Engineer: The target is a DUF1801 domain-containing protein from Polymorphobacter.

Target sequence: MNPEVDAYIAALPPLRRERLEAARRTIHTAFDDIAESIEWKMPVFRRSGAYVGVASQKSYVSVYLGCSETARRLMSSDPRLKGGKACVNIPDSTPWPEAALQDAIAEALRGS

Starting minibinder: GESAEEQLERLEKALKKVKSREELEAILDSLEDYRPAILEGPDAFKELLTDRADSLGLDDMSDEIIEKGMEAYEKFKNQ

This is the structural model for those sequences.
Amino acid sequence: MNPEVDAYIAALPPLRRERLEAARRTIHTAFDDIAESIEWKMPVFRRSGAYVGVASQKSYVSVYLGCSETARRLMSSDPRLKGGKACVNIPDSTPWPEAALQDAIAEALRGS
Amino acid sequence: GESAEEQLERLEKALKKVKSREELEAILDSLEDYRPAILEGPDAFKELLTDRADSLGLDDMSDEIIEKGMEAYEKFKNQ
């Protein structure tokens, strides 16, 4: 566990803290060789040349998956999820998509 | 060549002239031109672009800026 990531999460409002902690737990449950850092002013989780970024934004959590197909699959789990090419935004008003996110994280960090 | 700091200064000046989403996206389509800035100063690069997007009412571009910046960073780092 990285102290800078701990500090980032500790500074968040309760809902965001819960969601960032859930994402972090999901990542470490999927793989035991995760490196954590703060990059681009957000938590970044790296494995075998792959990465996932998780950021607290104004009214949502952004998950940067590095793969457009992975992001598209995650967004297909709930029409309230929005995003860009390889990023998925999870609004505060949307239920946390635990199972679909677990699948996306595992896919994104599988590596090459 | 241009240092990361020099590129960031040039980018800041260029961004003051940007008035639209299309002009901001043109910068995002040319990230090869900002290789030192992205590799050595990604936080500053992000802040300059997101600050300009916010000032234009384009808050939704923050995700695209970060996504494309991270993609470019990974590409440049592995070259």

Analyst: All structures and binding changes here are computational predictions, not measurements.

Engineer: The first step changes binder proline 42 to isoleucine, glutamate 67 to phenylalanine and lysine 77 to tyrosine. True or false: this binds less tightly than the starting design.

Analyst: True, far less tightly in the prediction. Originally, Pro42 rests on target Trp40, Glu67 hydrogen-bonds to the backbone of target Lys85 and Ala86, and Lys77 sits near the like-charged target Arg46. The variant has no reliable placement, so contacts cannot identify the culprit. The start remains the baseline.

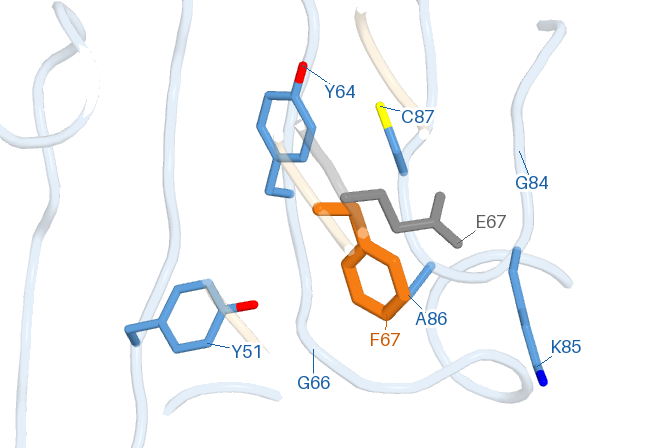
Glutamate 67 to phenylalanine near target Tyr64, Lys85 and Ala86, with the old side chain gray, the new one orange and target residues blue. Throughout, dashed lines are the polar contacts of just the one model drawn; the description keeps to bonds found in a majority of the models.

Engineer: Is a variant with proline 42 to lysine, aspartate 63 to glutamate and glutamate 67 to serine the better binder?

Analyst: Yes, predicted better, and it becomes the baseline. Lys42, on helix 3, keeps contact with target Trp40 and adds a salt bridge to target Glu39. On helix 4, Glu63 still hydrogen-bonds to target Tyr60, but lies against target Tyr64 and Asn89 instead of bonding to them. Ser67 gives up the bonds to the target's backbone. The new charge pair may outweigh these losses, though no replacement is isolated.

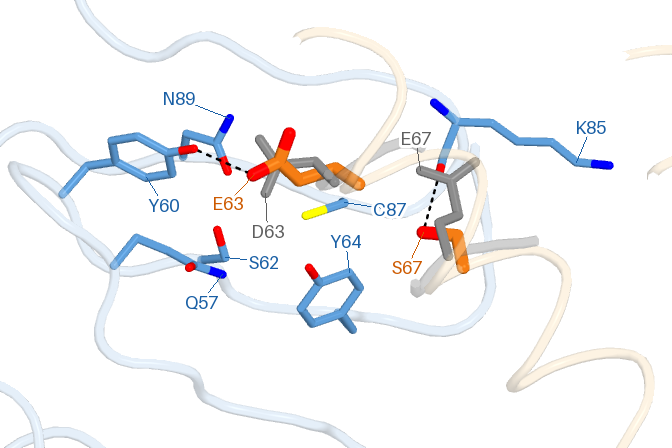
Aspartate 63 to glutamate and glutamate 67 to serine, beside target Tyr60, Tyr64 and Asn89.

Engineer: With lysine 46 to isoleucine, glutamate 63 to serine and isoleucine 66 to tryptophan, is the binder stronger or weaker?

Analyst: Predicted weaker, so the baseline stays. Ile46 still touches target Trp40. Ser63 bonds to target Asn89 instead of Tyr60, while Trp66 spreads beyond target Tyr64 onto Met42, Ala55 and Gln57. The broader contact apparently fails to compensate for what is lost.

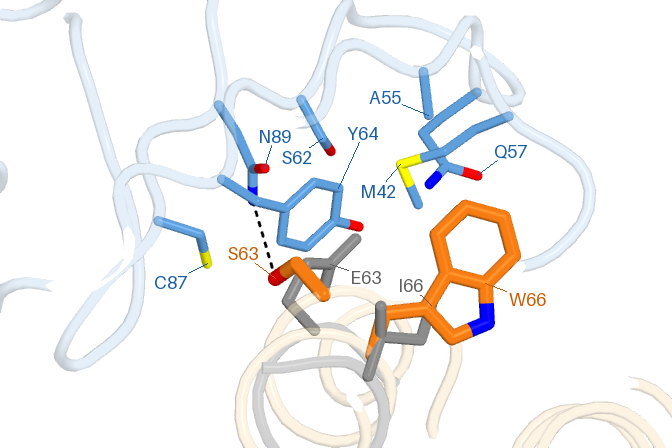
Glutamate 63 to serine and isoleucine 66 to tryptophan, beside target Met42, Tyr64 and Asn89.

Engineer: Say we change glutamate 63 to lysine, isoleucine 66 to phenylalanine and lysine 68 to leucine. Gain, loss or no real change?

Analyst: A large predicted loss, with no dependable binding arrangement. Binder Lys68 has no steady contact to lose, so likelier causes are the reversed charge beside target Tyr60 or the extra bulk against target Tyr64.

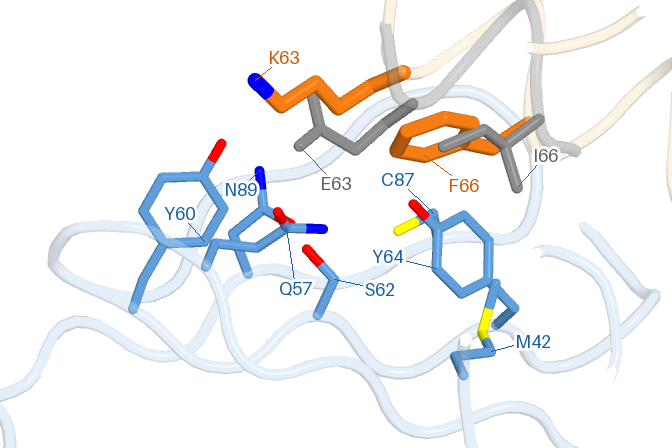
Glutamate 63 to lysine and isoleucine 66 to phenylalanine, overlaid on the earlier pose near target Tyr60 and Tyr64.

Engineer: Is the binder worse after lysine 42 to tyrosine, glutamate 71 to arginine and tyrosine 73 to proline?

Analyst: Yes, it is predicted to bind far worse, and its position is uncertain. The replacements remove salt bridges to target Glu39 and Lys85, plus a ring that rests on target Trp40. Proline may also distort helix 4.

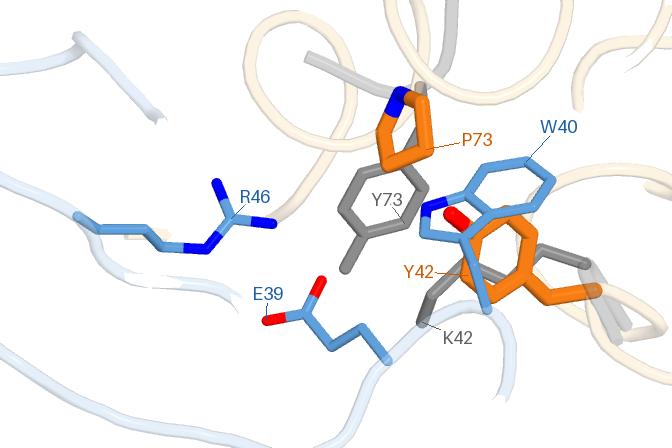
Lysine 42 to tyrosine and tyrosine 73 to proline, overlaid on the earlier pose near target Glu39 and Trp40.

Engineer: Describe binding after aspartate 43 to glutamate, isoleucine 66 to methionine and tyrosine 73 to leucine.

Analyst: It is modelled as much weaker than the baseline. There, Asp43 bonds to the backbone of target Trp40, Tyr73 leans on that tryptophan, and Ile66 meets target Tyr64. Charges are preserved, which suggests a problem of shape, but the new contacts cannot be trusted.

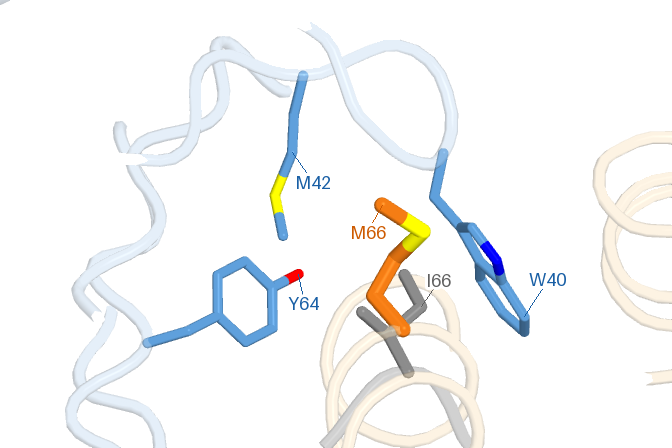
Isoleucine 66 to methionine, with target Trp40, Met42 and Tyr64.

Engineer: True or false: lysine 42 to asparagine, isoleucine 66 to leucine and methionine 70 to glutamate together loosen binding.

Analyst: True, predicted binding falls sharply, and no convincing complex emerges. Binder Met70 nestles among target Trp40, Tyr51 and Tyr64, where a carboxylate is probably costly to bury. The bridge to target Glu39 also goes, and Leu66 may fit target Tyr64 differently.

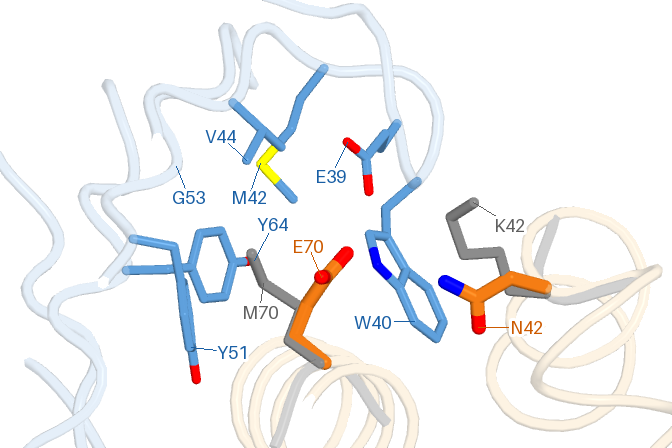
Methionine 70 to glutamate and lysine 42 to asparagine, overlaid on the earlier pose near target Glu39, Trp40, Tyr51 and Tyr64.

Engineer: Does lysine 42 to methionine alone make a better binder?

Analyst: No, predicted far worse. Met42 in the binder still lies against target Trp40 but cannot form a salt bridge with target Glu39. Since the side chains are similar in size, this single replacement suggests the positive charge matters.

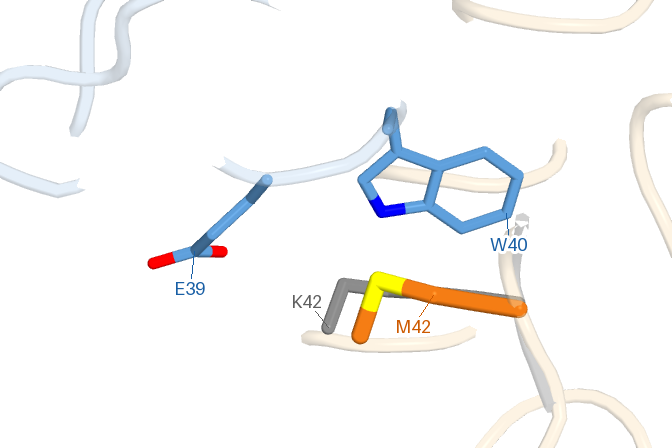
Lysine 42 to methionine, beside target Glu39 and Trp40.

Engineer: Is the binder stronger or weaker with its serine 62 changed to tyrosine?

Analyst: Predicted stronger, and this becomes the baseline. The serine has no steady partner, whereas Tyr62 reaches from helix 4 to target Gln57. Binder Lys46 also regains a bond to the backbone of target Trp40. The ring plausibly helps by covering surface that serine cannot reach.

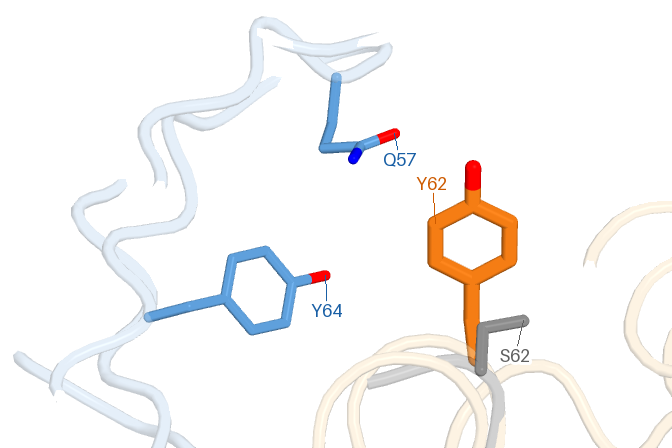
Serine 62 to tyrosine, with target Gln57 and Tyr64.

Engineer: Suppose we introduce lysine 42 to leucine, aspartate 43 to tyrosine and tyrosine 62 to histidine. Gain, loss or neither?

Analyst: A large computed loss. The old side chains supply the bridge to target Glu39, a bond to the backbone of target Trp40 and the contact with target Gln57. The variant cannot be placed reliably, though losing Lys42 is already costly by itself.

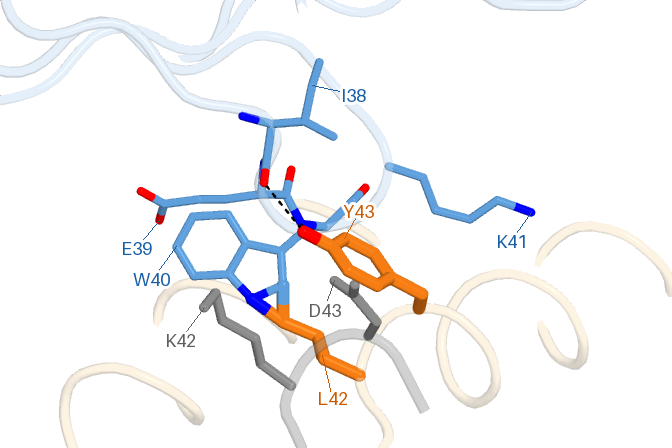
Aspartate 43 to tyrosine and lysine 42 to leucine, near target Glu39, Trp40 and Lys41.

Engineer: Is binding worse after lysine 46 to tyrosine, glutamate 63 to serine and methionine 70 to leucine?

Analyst: Yes, far worse in the model. Tyr46 touches target Trp40 and Lys41 but loses the backbone bond. Ser63 trades bonds to target Tyr60 and Ser62 for bonding to Asn89. Leu70 keeps its aromatic neighbours and adds target Met42, while binder Lys42 loses its bridge. Added packing seems a poor substitute for these polar contacts.

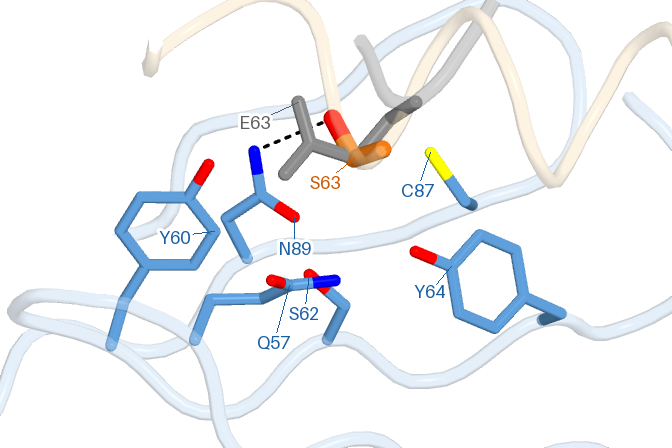
Glutamate 63 to serine, with target Tyr60, Ser62, Tyr64 and Asn89.

Engineer: How does a variant with aspartate 43 to glutamate, glutamate 47 to alanine and glutamate 74 to glutamine compare with the baseline?

Analyst: It is expected to bind more weakly. Glu43 retains the backbone bond to target Trp40, but Ala47 abandons the salt bridge to target Lys41. Gln74 hydrogen-bonds to target Arg46 and the Gly49 backbone in place of a salt bridge. The lost charge pairs may explain it, although binder Tyr62 also leaves target Gln57.

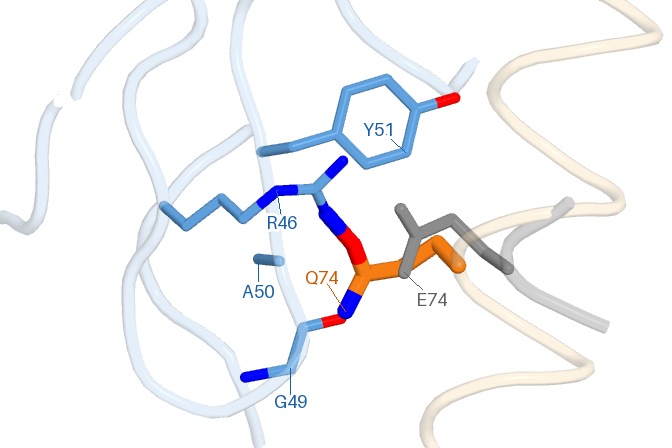
Glutamate 74 to glutamine, beside target Arg46, Gly49 and Tyr51.

Engineer: True or false: glutamate 74 to aspartate alone weakens binding.

Analyst: True, and the predicted drop is large. Glu74 bridges to target Arg46 and rests on target Tyr51, while Asp74, one carbon shorter, only grazes them. Contacts shift elsewhere too, including loss of the bridge to target Glu39. Charge apparently needs sufficient reach here.

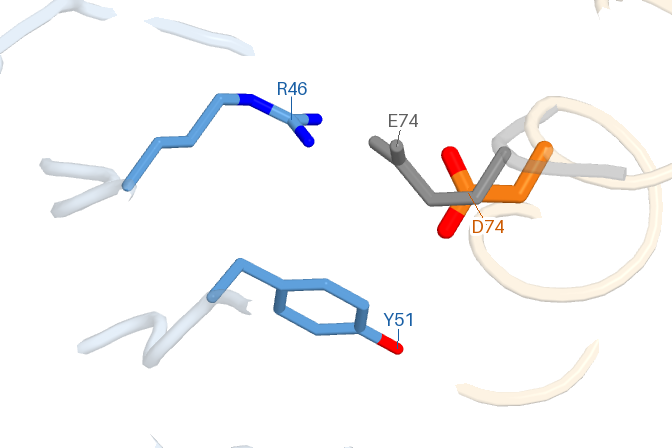
Glutamate 74 to aspartate, beside target Arg46 and Tyr51.

Engineer: Do glutamate 47 to alanine, isoleucine 66 to valine and methionine 70 to tyrosine give a better binder?

Analyst: No, predicted far worse, without a trustworthy docking position. Ala47 cannot bridge to target Lys41, Val66 offers target Tyr64 less surface, and a rigid Tyr70 may crowd the aromatic patch that flexible methionine fits. Any of these could contribute.

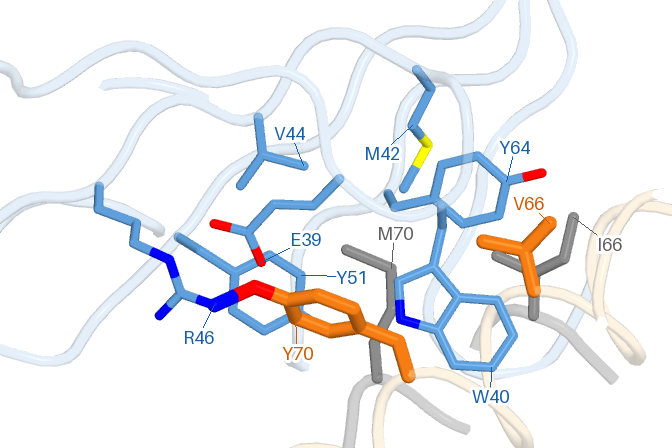
Methionine 70 to tyrosine and isoleucine 66 to valine, near target Trp40, Tyr51 and Tyr64.

Engineer: Stronger or weaker with glycine 69 to serine?

Analyst: Weaker, by prediction. Gly69 on helix 4 just brushes target Trp40. Serine presses against it, and binder Lys46 loses its bond to that residue's backbone. Even a small side chain may disturb how this target loop sits.

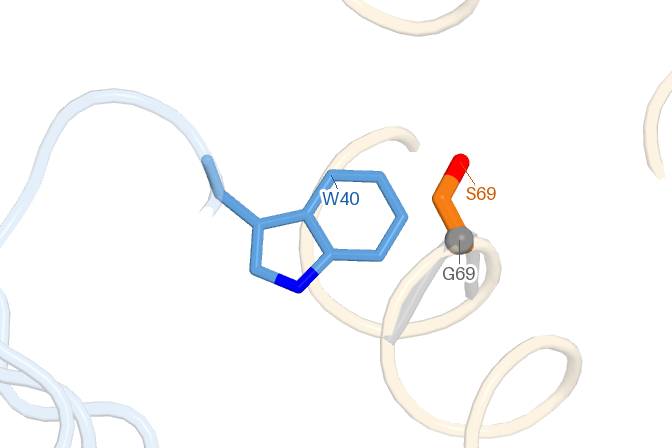
Glycine 69 to serine, beside target Trp40.

Engineer: Say we change alanine 26 to lysine, glutamate 47 to aspartate and serine 67 to alanine. Gain, loss or no real change?

Analyst: A predicted gain, and all three enter the baseline. Lys26 on helix 2, like the alanine, has no steady target contact. Asp47 preserves the bridge to target Lys41. Ala67 settles against target Tyr64, which serine only skims, and alanine generally favors helices. That is a plausible explanation, but the replacements are not separated.

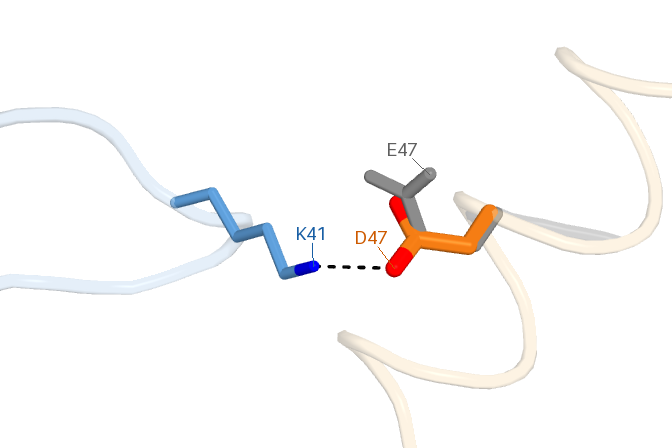
Glutamate 47 to aspartate, beside target Lys41.

Engineer: On this baseline, is the binder worse after glycine 69 to serine?

Analyst: Yes, predicted worse, so glycine stays. Ser69 again moves into contact with target Trp40, and now binder Asp43 and Lys46 both lose their bonds to its backbone. The repeat supports the inference that the tryptophan needs room.

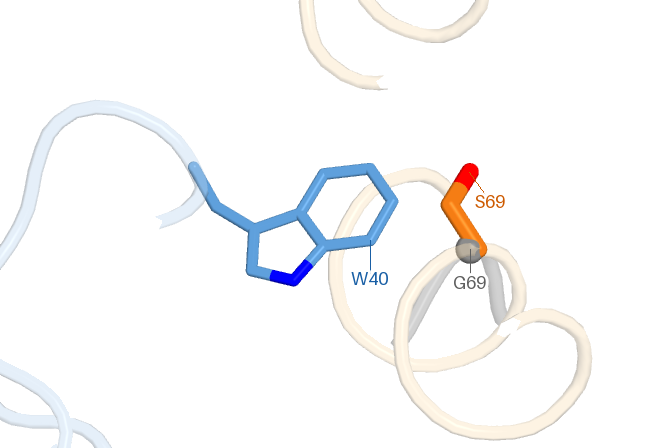
Glycine 69 to serine, with target Trp40.

Engineer: Which design comes out best overall?

Analyst: This one: GESAEEQLERLEKALKKVKSREELEKILDSLEDYRPAILEGKDAFKDLLTDRADSLGLDDMYEEIIAKGMEAYEKFKNQ

It carries Lys26, Lys42, Asp47, Tyr62, Glu63 and Ala67, and is predicted to bind far better than the start, with a confidently modelled interface.

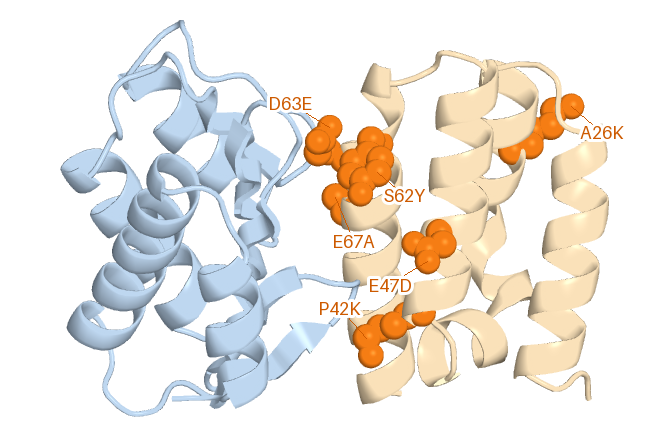
The final complex, with the target pale blue, the binder pale orange and side chains that differ from the start as orange spheres.

Engineer: What does this target want from a binder?

Analyst: On helix 3, the predictions favor complementary charges around the target's Trp40 loop: Lys42 for target Glu39, and an acid at 47 for target Lys41. Binder Asp43 and Lys46 hold the loop's backbone.

On helix 4, they favor nonpolar Ile66, Ala67 and Met70 against target Tyr64, with Met70 and Tyr73 meeting target Trp40, and Tyr62 reaching target Gln57. Glutamates flank this patch, with Glu63 bonding to target Tyr60 and Ser62, and Glu74 pairing with target Arg46.

Single replacements argue against removing the charge at binder position 42, shortening the acid at 74 or giving position 69 even a serine. Larger residues at 66, serine or lysine at 63, charge or a ring at 70, and proline at 73 also look unfavorable, though that evidence comes only from combined replacements.